# A nanobody against a bacterial SpoVG family protein

Our target is a bacterial SpoVG family protein, with this sequence: MKDAIISEIQIVPIKPKDGLVGFVSFVLNGWFYLGSIGIYTRLDGNYRLTYPTKDSRNIFYPINREISDAIEKQVIIKFEEVTKPYDRHYKVDSR

Here is the starting nanobody, numbered sequentially along its chain: EVQLVESGGGLVQAGGSLRLSCVASGINISGRFLAWYRQPPGNERDWVATIDLAGTNYADSVKGRFTVSRDNAKNTLYLQMNSLEPEDTATYYCWDARYKIWGQGTLVTVSS

Structure prediction before any mutation:
């Protein structure tokens, strides 16, 4: 199985609150748009994804550990790309 | 090419309401991951709300008072702000997560 095939990864960074640092959406294998996925800080300083819940039950989530890890890796790469210049300032580029 | 233009800001008394608009051009907002941020005077830009196909999310400080929505026919994102308080005073920006672009902002001033 090739790496998890997510595309159109989109990130909304937020000021950290109780570990939450942003939200992500993406397209899985060209099949499904998945959104409202939280990005949280782990205790070890790495990030994790938290999938949407209602009444304490996940609405959707990956059931395969290898796929879950691959999605997380791709999202974190994109998250770090998006937040490096903006995370500290949240300012309009004044070119 | 791709532009976001906010409008609808102004001066309003505490307890009042405003509806902000963000008109997009060069992109179709249908199904997009979009956000509102605000920058209070002398402070950093802070997240307010998100909207995507899966739903909406709100900062705790605005939950129950602000509602984000979109009108695909008008290619416009809205922020309905009710029960406004002086701490809501800020320049409000819309933001597109795919192109990572900002609008010019629209100023909201809430007087006590």

Every structure and every effect we discuss is a prediction, and none comes from a binding measurement.

## CDR1 and CDR2 facing target V12 and Y33

We begin with the double mutation A35->F/L53->W, and predicted affinity decreases sharply. In the starting design, which is our reference for now, binder A35 in CDR1 rests against target V12, and binder L53 in CDR2 against target Y33. Both mutations add a large aromatic ring, and the variant cannot be placed on the target with confidence. Crowding is a reasonable guess, but this pair alone cannot tell us which ring is responsible. We keep neither.

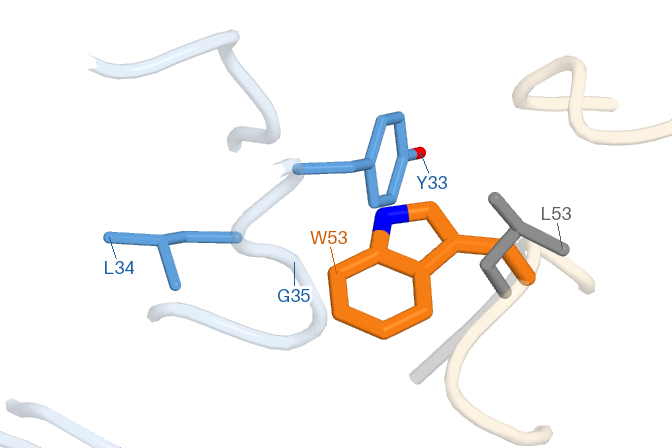
L53->W near target Y33, L34 and G35, with the variant laid onto the earlier design's pose, the old side chain in gray, the new one in orange and target residues in blue. Throughout, dashed lines are the polar contacts of just the one model drawn; the text counts only contacts that most of the models share.

Now take A35->F by itself: predicted binding is greatly reduced. Again there is no reliable pose, so this mutation is enough to account for the previous result, and the tryptophan at binder position 53 remains unjudged. Alanine meets target V12 with only a methyl group, and binder Y37, T50 and W95 gather around that same valine. We can infer that the space is too tight for a phenyl ring, and the alanine stays.

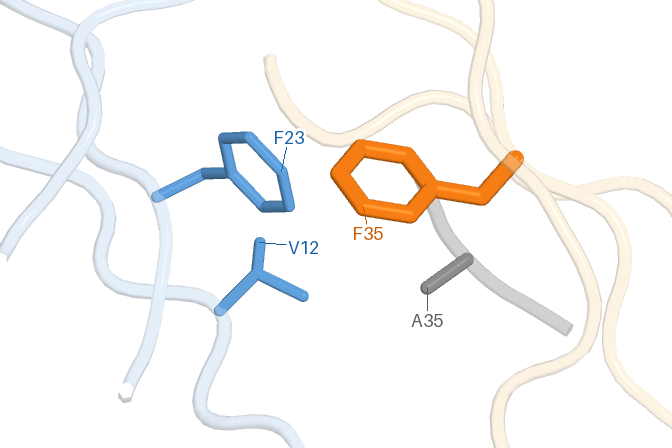
A35->F, with target V12 and F23.

With L53->I, predicted binding is essentially unchanged. Isoleucine lies against target Y33 just as leucine does, although the neighboring binder D52 loses its own contact with that ring. The two side chains have the same size and similar hydrophobicity, and the tyrosine seems indifferent to where they branch. We stay with the starting design.

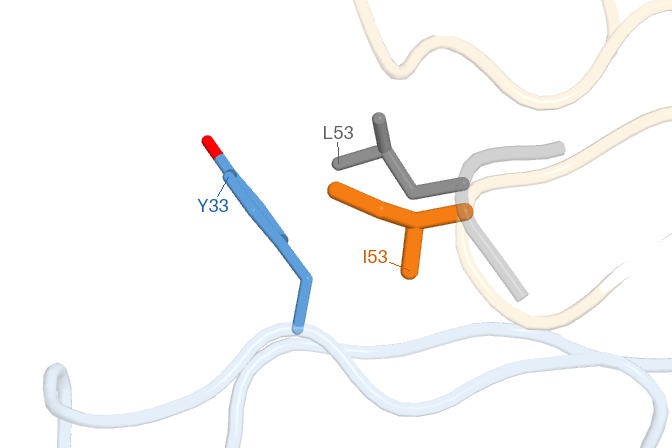
L53->I, with target Y33.

One position earlier, D52->Y is predicted to weaken binding severely. In the reference, binder D52 fits against target Y33 and G35 and forms hydrogen bonds with target S36, including its backbone. A short carboxylate is well suited to accepting such bonds close to the main chain. Tyrosine puts a long, rigid ring in its place, and no trustworthy pose emerges. Lost hydrogen bonds and added bulk may both contribute, and we leave this mutation behind.

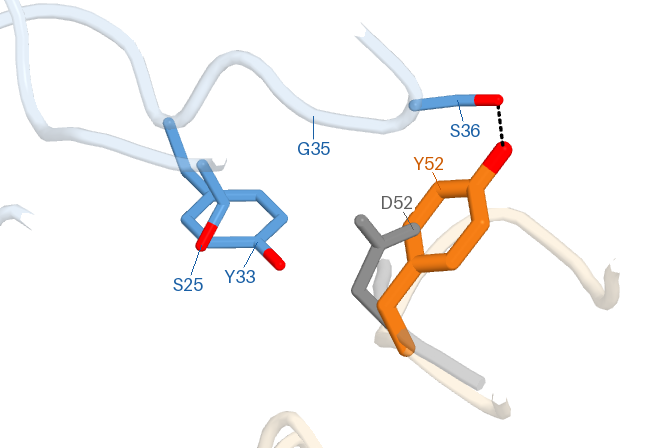
D52->Y, with target S25, Y33, G35 and S36.

## CDR1 and CDR3 along the target strand around Q10

Next comes F33->H in CDR1, which leaves predicted affinity about where it was. Binder F33 spreads over two target strands, touching Q10, I11 and V12 on one and F23, V24 and S25 on the other. Histidine keeps much of that packing, gives up target I11, and adds hydrogen bonds to target S25 and the backbone of target Q10. Its own backbone also bonds to Q10. The polar gains plausibly just offset the cost of burying a less hydrophobic ring, and the reference does not change.

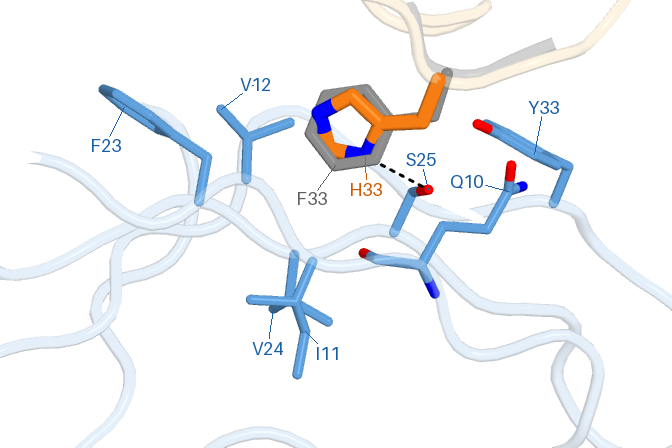
F33->H, with target Q10, I11, V12, F23, V24 and S25.

At the same position we try F33->M, and predicted affinity increases. Methionine keeps the packing on target Q10, I11, V12, F23 and V24, lets go of target S25, and forms a hydrogen bond from its backbone to Q10. Histidine has that backbone bond too, so the bond alone is unlikely to be the explanation. More probably, a flexible hydrophobic chain molds itself to this surface while letting the main chain approach. The M33 variant becomes our reference.

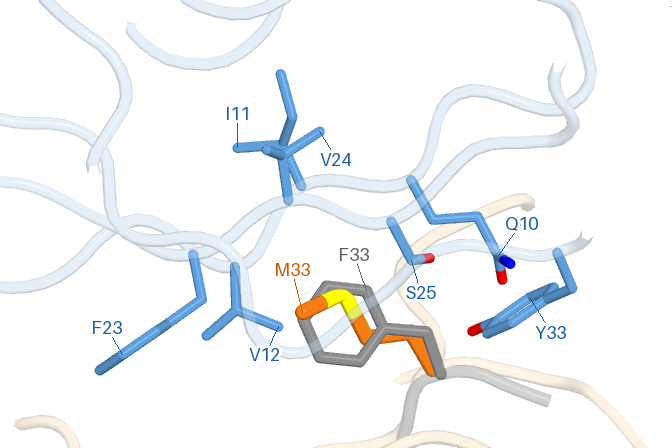
F33->M, with target Q10, I11, V12, F23, V24 and S25.

The pair N28->T/M33->F is predicted to weaken binding. Neither asparagine nor threonine at binder position 28 holds a lasting contact with the target. The restored phenylalanine regains target S25 but loses target I11 and the backbone bond to Q10, although the backbone of binder R98 now bonds to that glutamine. This agrees with the preference for methionine we have just seen, though the threonine's share cannot be separated out. We keep N28 and M33.

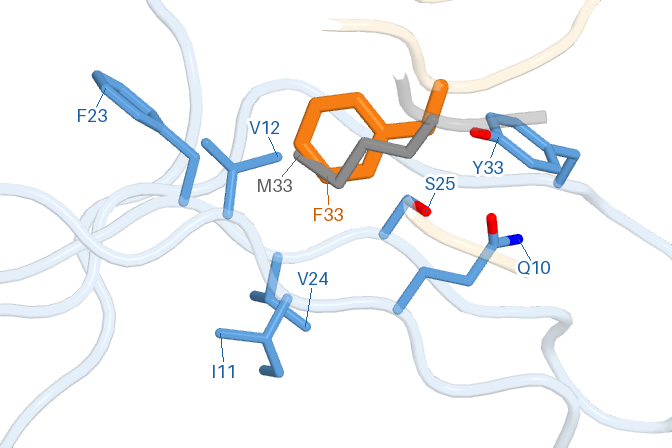
M33->F, with target Q10, I11, V12, F23, V24 and S25.

Moving to CDR3, R98->K/I101->F makes no appreciable difference to predicted binding. Binder R98 forms a salt bridge with target E8 and leans on target Q10, whereas lysine only grazes them. Binder position 101 makes no stable contact with either side chain. Unless the two mutations cancel, this suggests that the salt bridge from position 98 contributes little, as is common for charge pairs exposed to water. Neither mutation is carried forward.

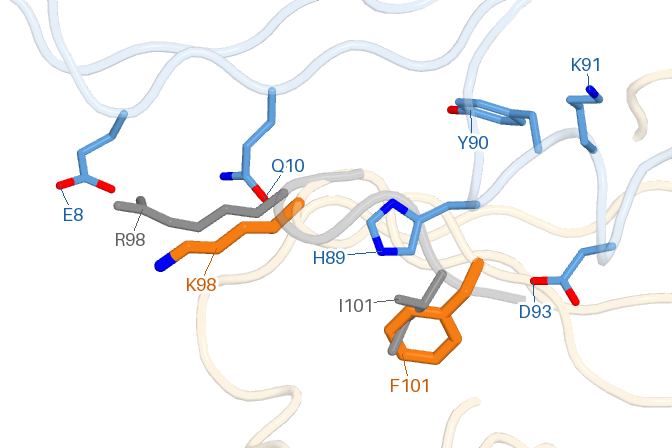
R98->K/I101->F, with target E8, Q10, H89, Y90, K91 and D93.

We revisit L53->I, this time with M33 in place, and predicted affinity holds steady. Either side chain sits against target Y33. Seeing this in two backgrounds supports the idea that the site accepts a medium-sized aliphatic group of either shape. Leucine remains in the reference.

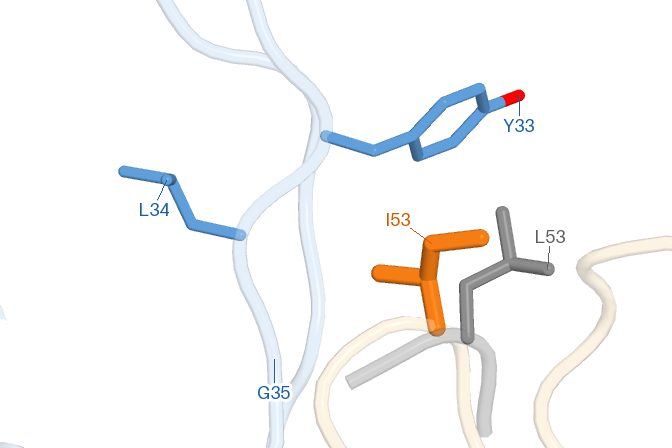
L53->I, with target Y33, L34 and G35.

For I29->Y/R98->H, predicted binding is improved. Binder I29 in CDR1 has no consistent partner, while the tyrosine reaches just far enough to brush target E8, Q10 and V27. Histidine at binder position 98 gives up the salt bridge to E8, keeps the packing on Q10, and bonds to Q10 through its backbone. The backbone of binder G31 gains a bond to Q10 as well. Meanwhile, binder M33 loses its packing on target I11, and binder W95 loses its packing on I11 and V12. The loops appear to settle more closely around Q10, but we cannot credit either mutation individually. Both enter the new reference.

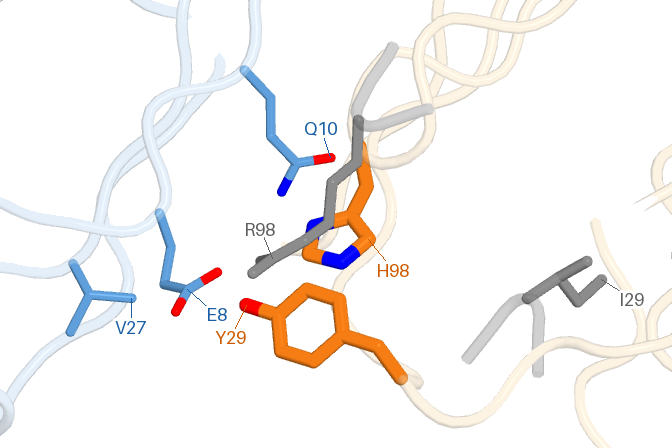
I29->Y/R98->H, with target E8, Q10 and V27.

## CDR2 and CDR3 against the target backbone

The combination D52->V/W95->L brings a large decrease in predicted affinity. Valine at binder position 52 still touches target G35, but its side chain cannot hydrogen-bond to target S36. In CDR3, binder W95 has a hydrogen bond to the backbone of target I11, whereas leucine holds no lasting contact. The pose shifts, taking binder A54 off target G35 and breaking the backbone bond from binder H98 to target Q10. Polar anchors disappear at separate sites together, so we cannot divide the loss between them. The reference stands.

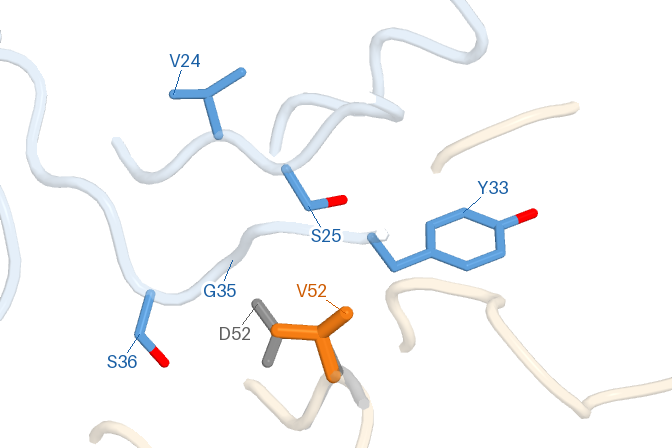
D52->V, with target V24, S25, Y33, G35 and S36.

With Y29->R/D52->Y, predicted binding is strongly reduced. Arginine at binder position 29 finds no steady partner, even with target E8 nearby. Tyrosine at binder position 52 lies against target G35 and S36 without the aspartate's hydrogen bonds. Salt bridges appear from binder R32 to target E8 and from binder D46 to target K15, but binder G31, T50 and A54 all lose contacts. Since D52->Y alone already carries a heavy predicted cost, it is the likelier cause, and the arginine's effect stays uncertain. We take neither forward.

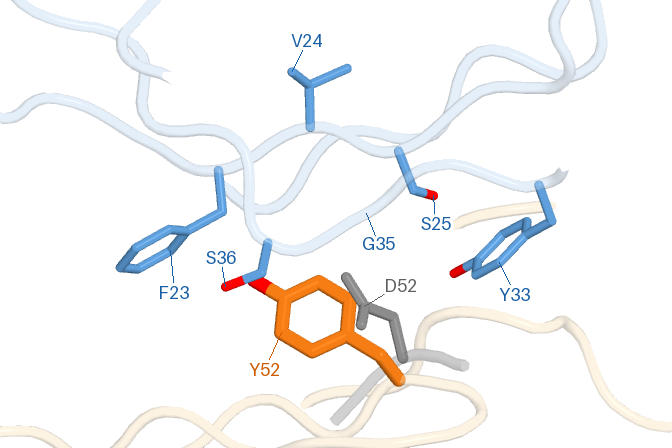
D52->Y, with target F23, V24, S25, Y33, G35 and S36.

On its own, W95->R is predicted to weaken binding greatly. The hydrogen bond to the backbone of target I11 disappears, and although arginine can donate such bonds, it settles on no partner. Binder Y37 comes away from target V12, and binder H98 loses its bond to target Q10. New contacts from binder K100 to target E81 and V82 do not compensate. Tryptophan offers a donor fixed within a broad hydrophobic ring, a combination that both arginine and leucine lack and that this site probably needs. W95 stays.

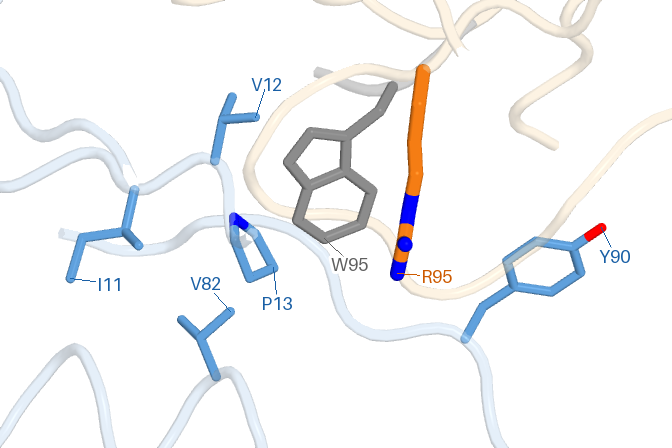
W95->R, with target I11, V12, P13, V82 and Y90.

Further along CDR3, Y99->S/I101->V has no clear effect on predicted affinity. Neither binder position engages the target consistently, before or after. There is some rearrangement nearby: binder W95 gains packing on target I11, V12 and P13, while binder H98 loses its bond to target Q10 and binder W102 leaves target V92. These changes may balance, and they suggest that the H98 bond is not indispensable. We keep the reference as it is.

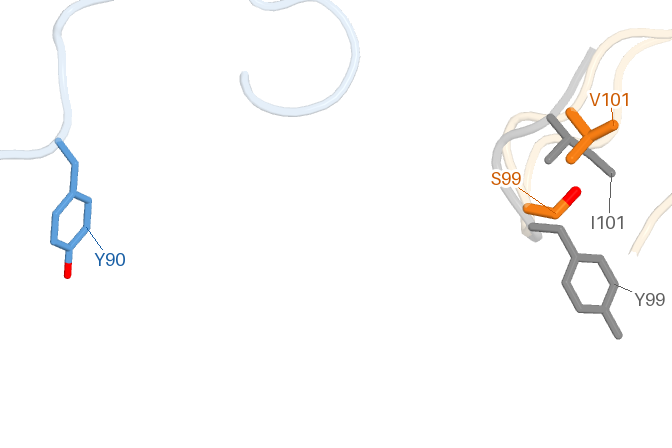
Y99->S/I101->V, with target Y90.

## The loops near target S36 and E8

Back in CDR2, T56->D leaves predicted binding unchanged. Threonine makes only glancing contact with target S36, and so does aspartate. The added negative charge finds no partner, presumably because this position lies at the rim, mostly in water. The mutation is not kept.

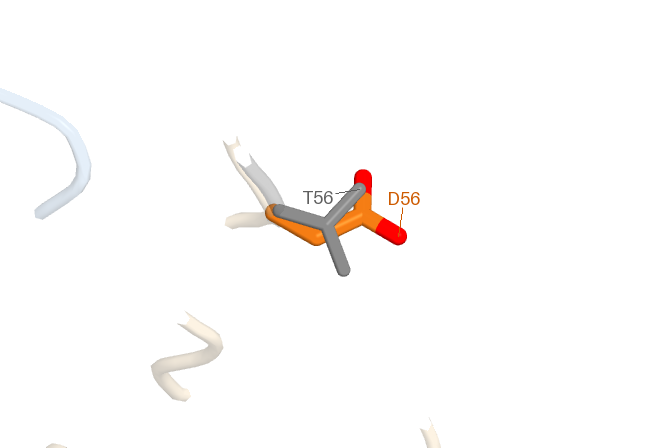
T56->D, with no target residue close enough to be drawn.

When we make G31->R in CDR1, predicted affinity increases. Glycine at this binder position offers only its backbone bond to target Q10. Arginine preserves that bond, forms a salt bridge with target E8, and lies against target Y33. Elsewhere, binder K100 gains contact with target V82, and binder D52 loses contact with Y33. Why might arginine help here when it seems dispensable at binder position 98? A reasonable inference is that it adds both charge pairing and aromatic packing where there was no side chain at all. This variant becomes the reference.

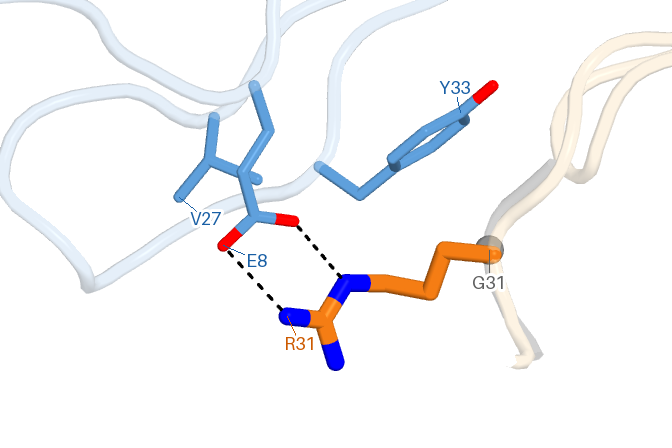
G31->R, with target E8, V27 and Y33.

At another glycine, this one in CDR2, G55->L decreases predicted affinity. Binder G55 hardly reaches target S36, while leucine packs directly against it. However, binder D52 loses a hydrogen bond to S36 and engages target Y33 instead, and binder A54 comes off target G35. The added bulk seems to disturb the loop's fit, or the turn may need the flexibility of glycine. We retain G55.

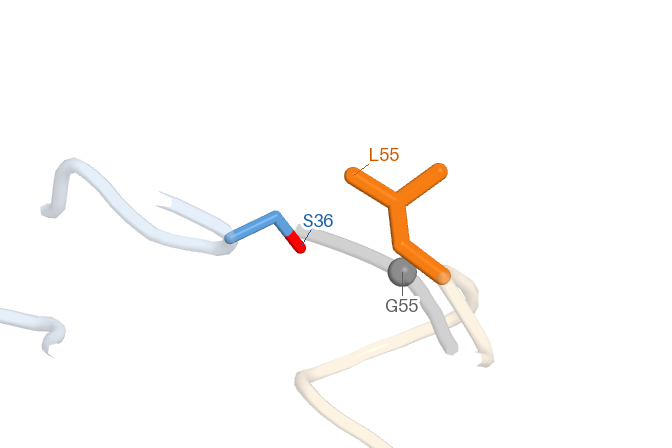
G55->L, with target S36.

## The interface as a whole

The best design overall carries I29->Y/G31->R/F33->M/R98->H. Its predicted affinity is far higher than that of the starting nanobody, and its interface is modelled with confidence.

Here is its sequence: EVQLVESGGGLVQAGGSLRLSCVASGINYSRRMLAWYRQPPGNERDWVATIDLAGTNYADSVKGRFTVSRDNAKNTLYLQMNSLEPEDTATYYCWDAHYKIWGQGTLVTVSS

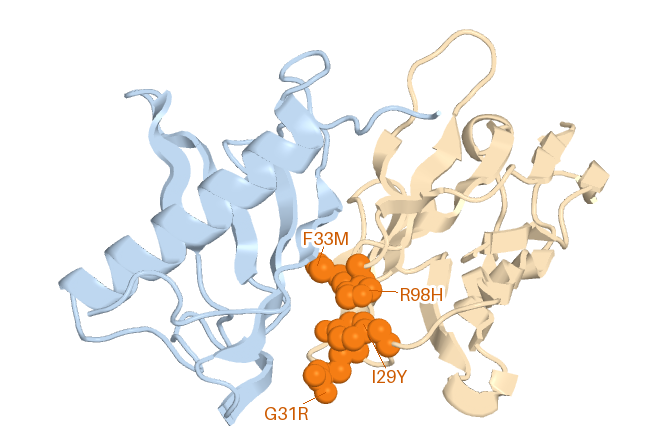
The whole final complex, with the target in pale blue, the binder in pale orange, and the side chains that differ from the start as orange spheres.

So what does this target want from a binder? Over the strands carrying target Q10, V12, F23 and V24, the predictions favor a flexible hydrophobic side chain at binder position 33, with methionine ahead of phenylalanine and histidine. They favor a small residue at binder position 35, facing V12, and tryptophan at binder position 95, bonded to the backbone of target I11. Near target E8, Q10 and Y33, they favor arginine at binder position 31, along with binder Y29 and H98, whose benefit is seen only as a pair. In the final model, Y29 also hydrogen-bonds to E8.

In CDR2, the predictions favor aspartate at binder position 52 to bond with target S36, leucine or isoleucine at 53 against target Y33, and glycine at 55. The framework completes the modelled interface, with binder Y37 on target V12 and P13, binder W47 on target I14 and F23, and binder D60 paired with target K17, though no variant tests these. Binder positions 56, 99 and 101 tolerate the mutations tried.

The predictions argue against bulky side chains at binder positions 35, 52 and 55, and against giving up the hydrogen-bonding side chains of D52 and W95. An added contact is favored only if it leaves the surrounding fit largely intact.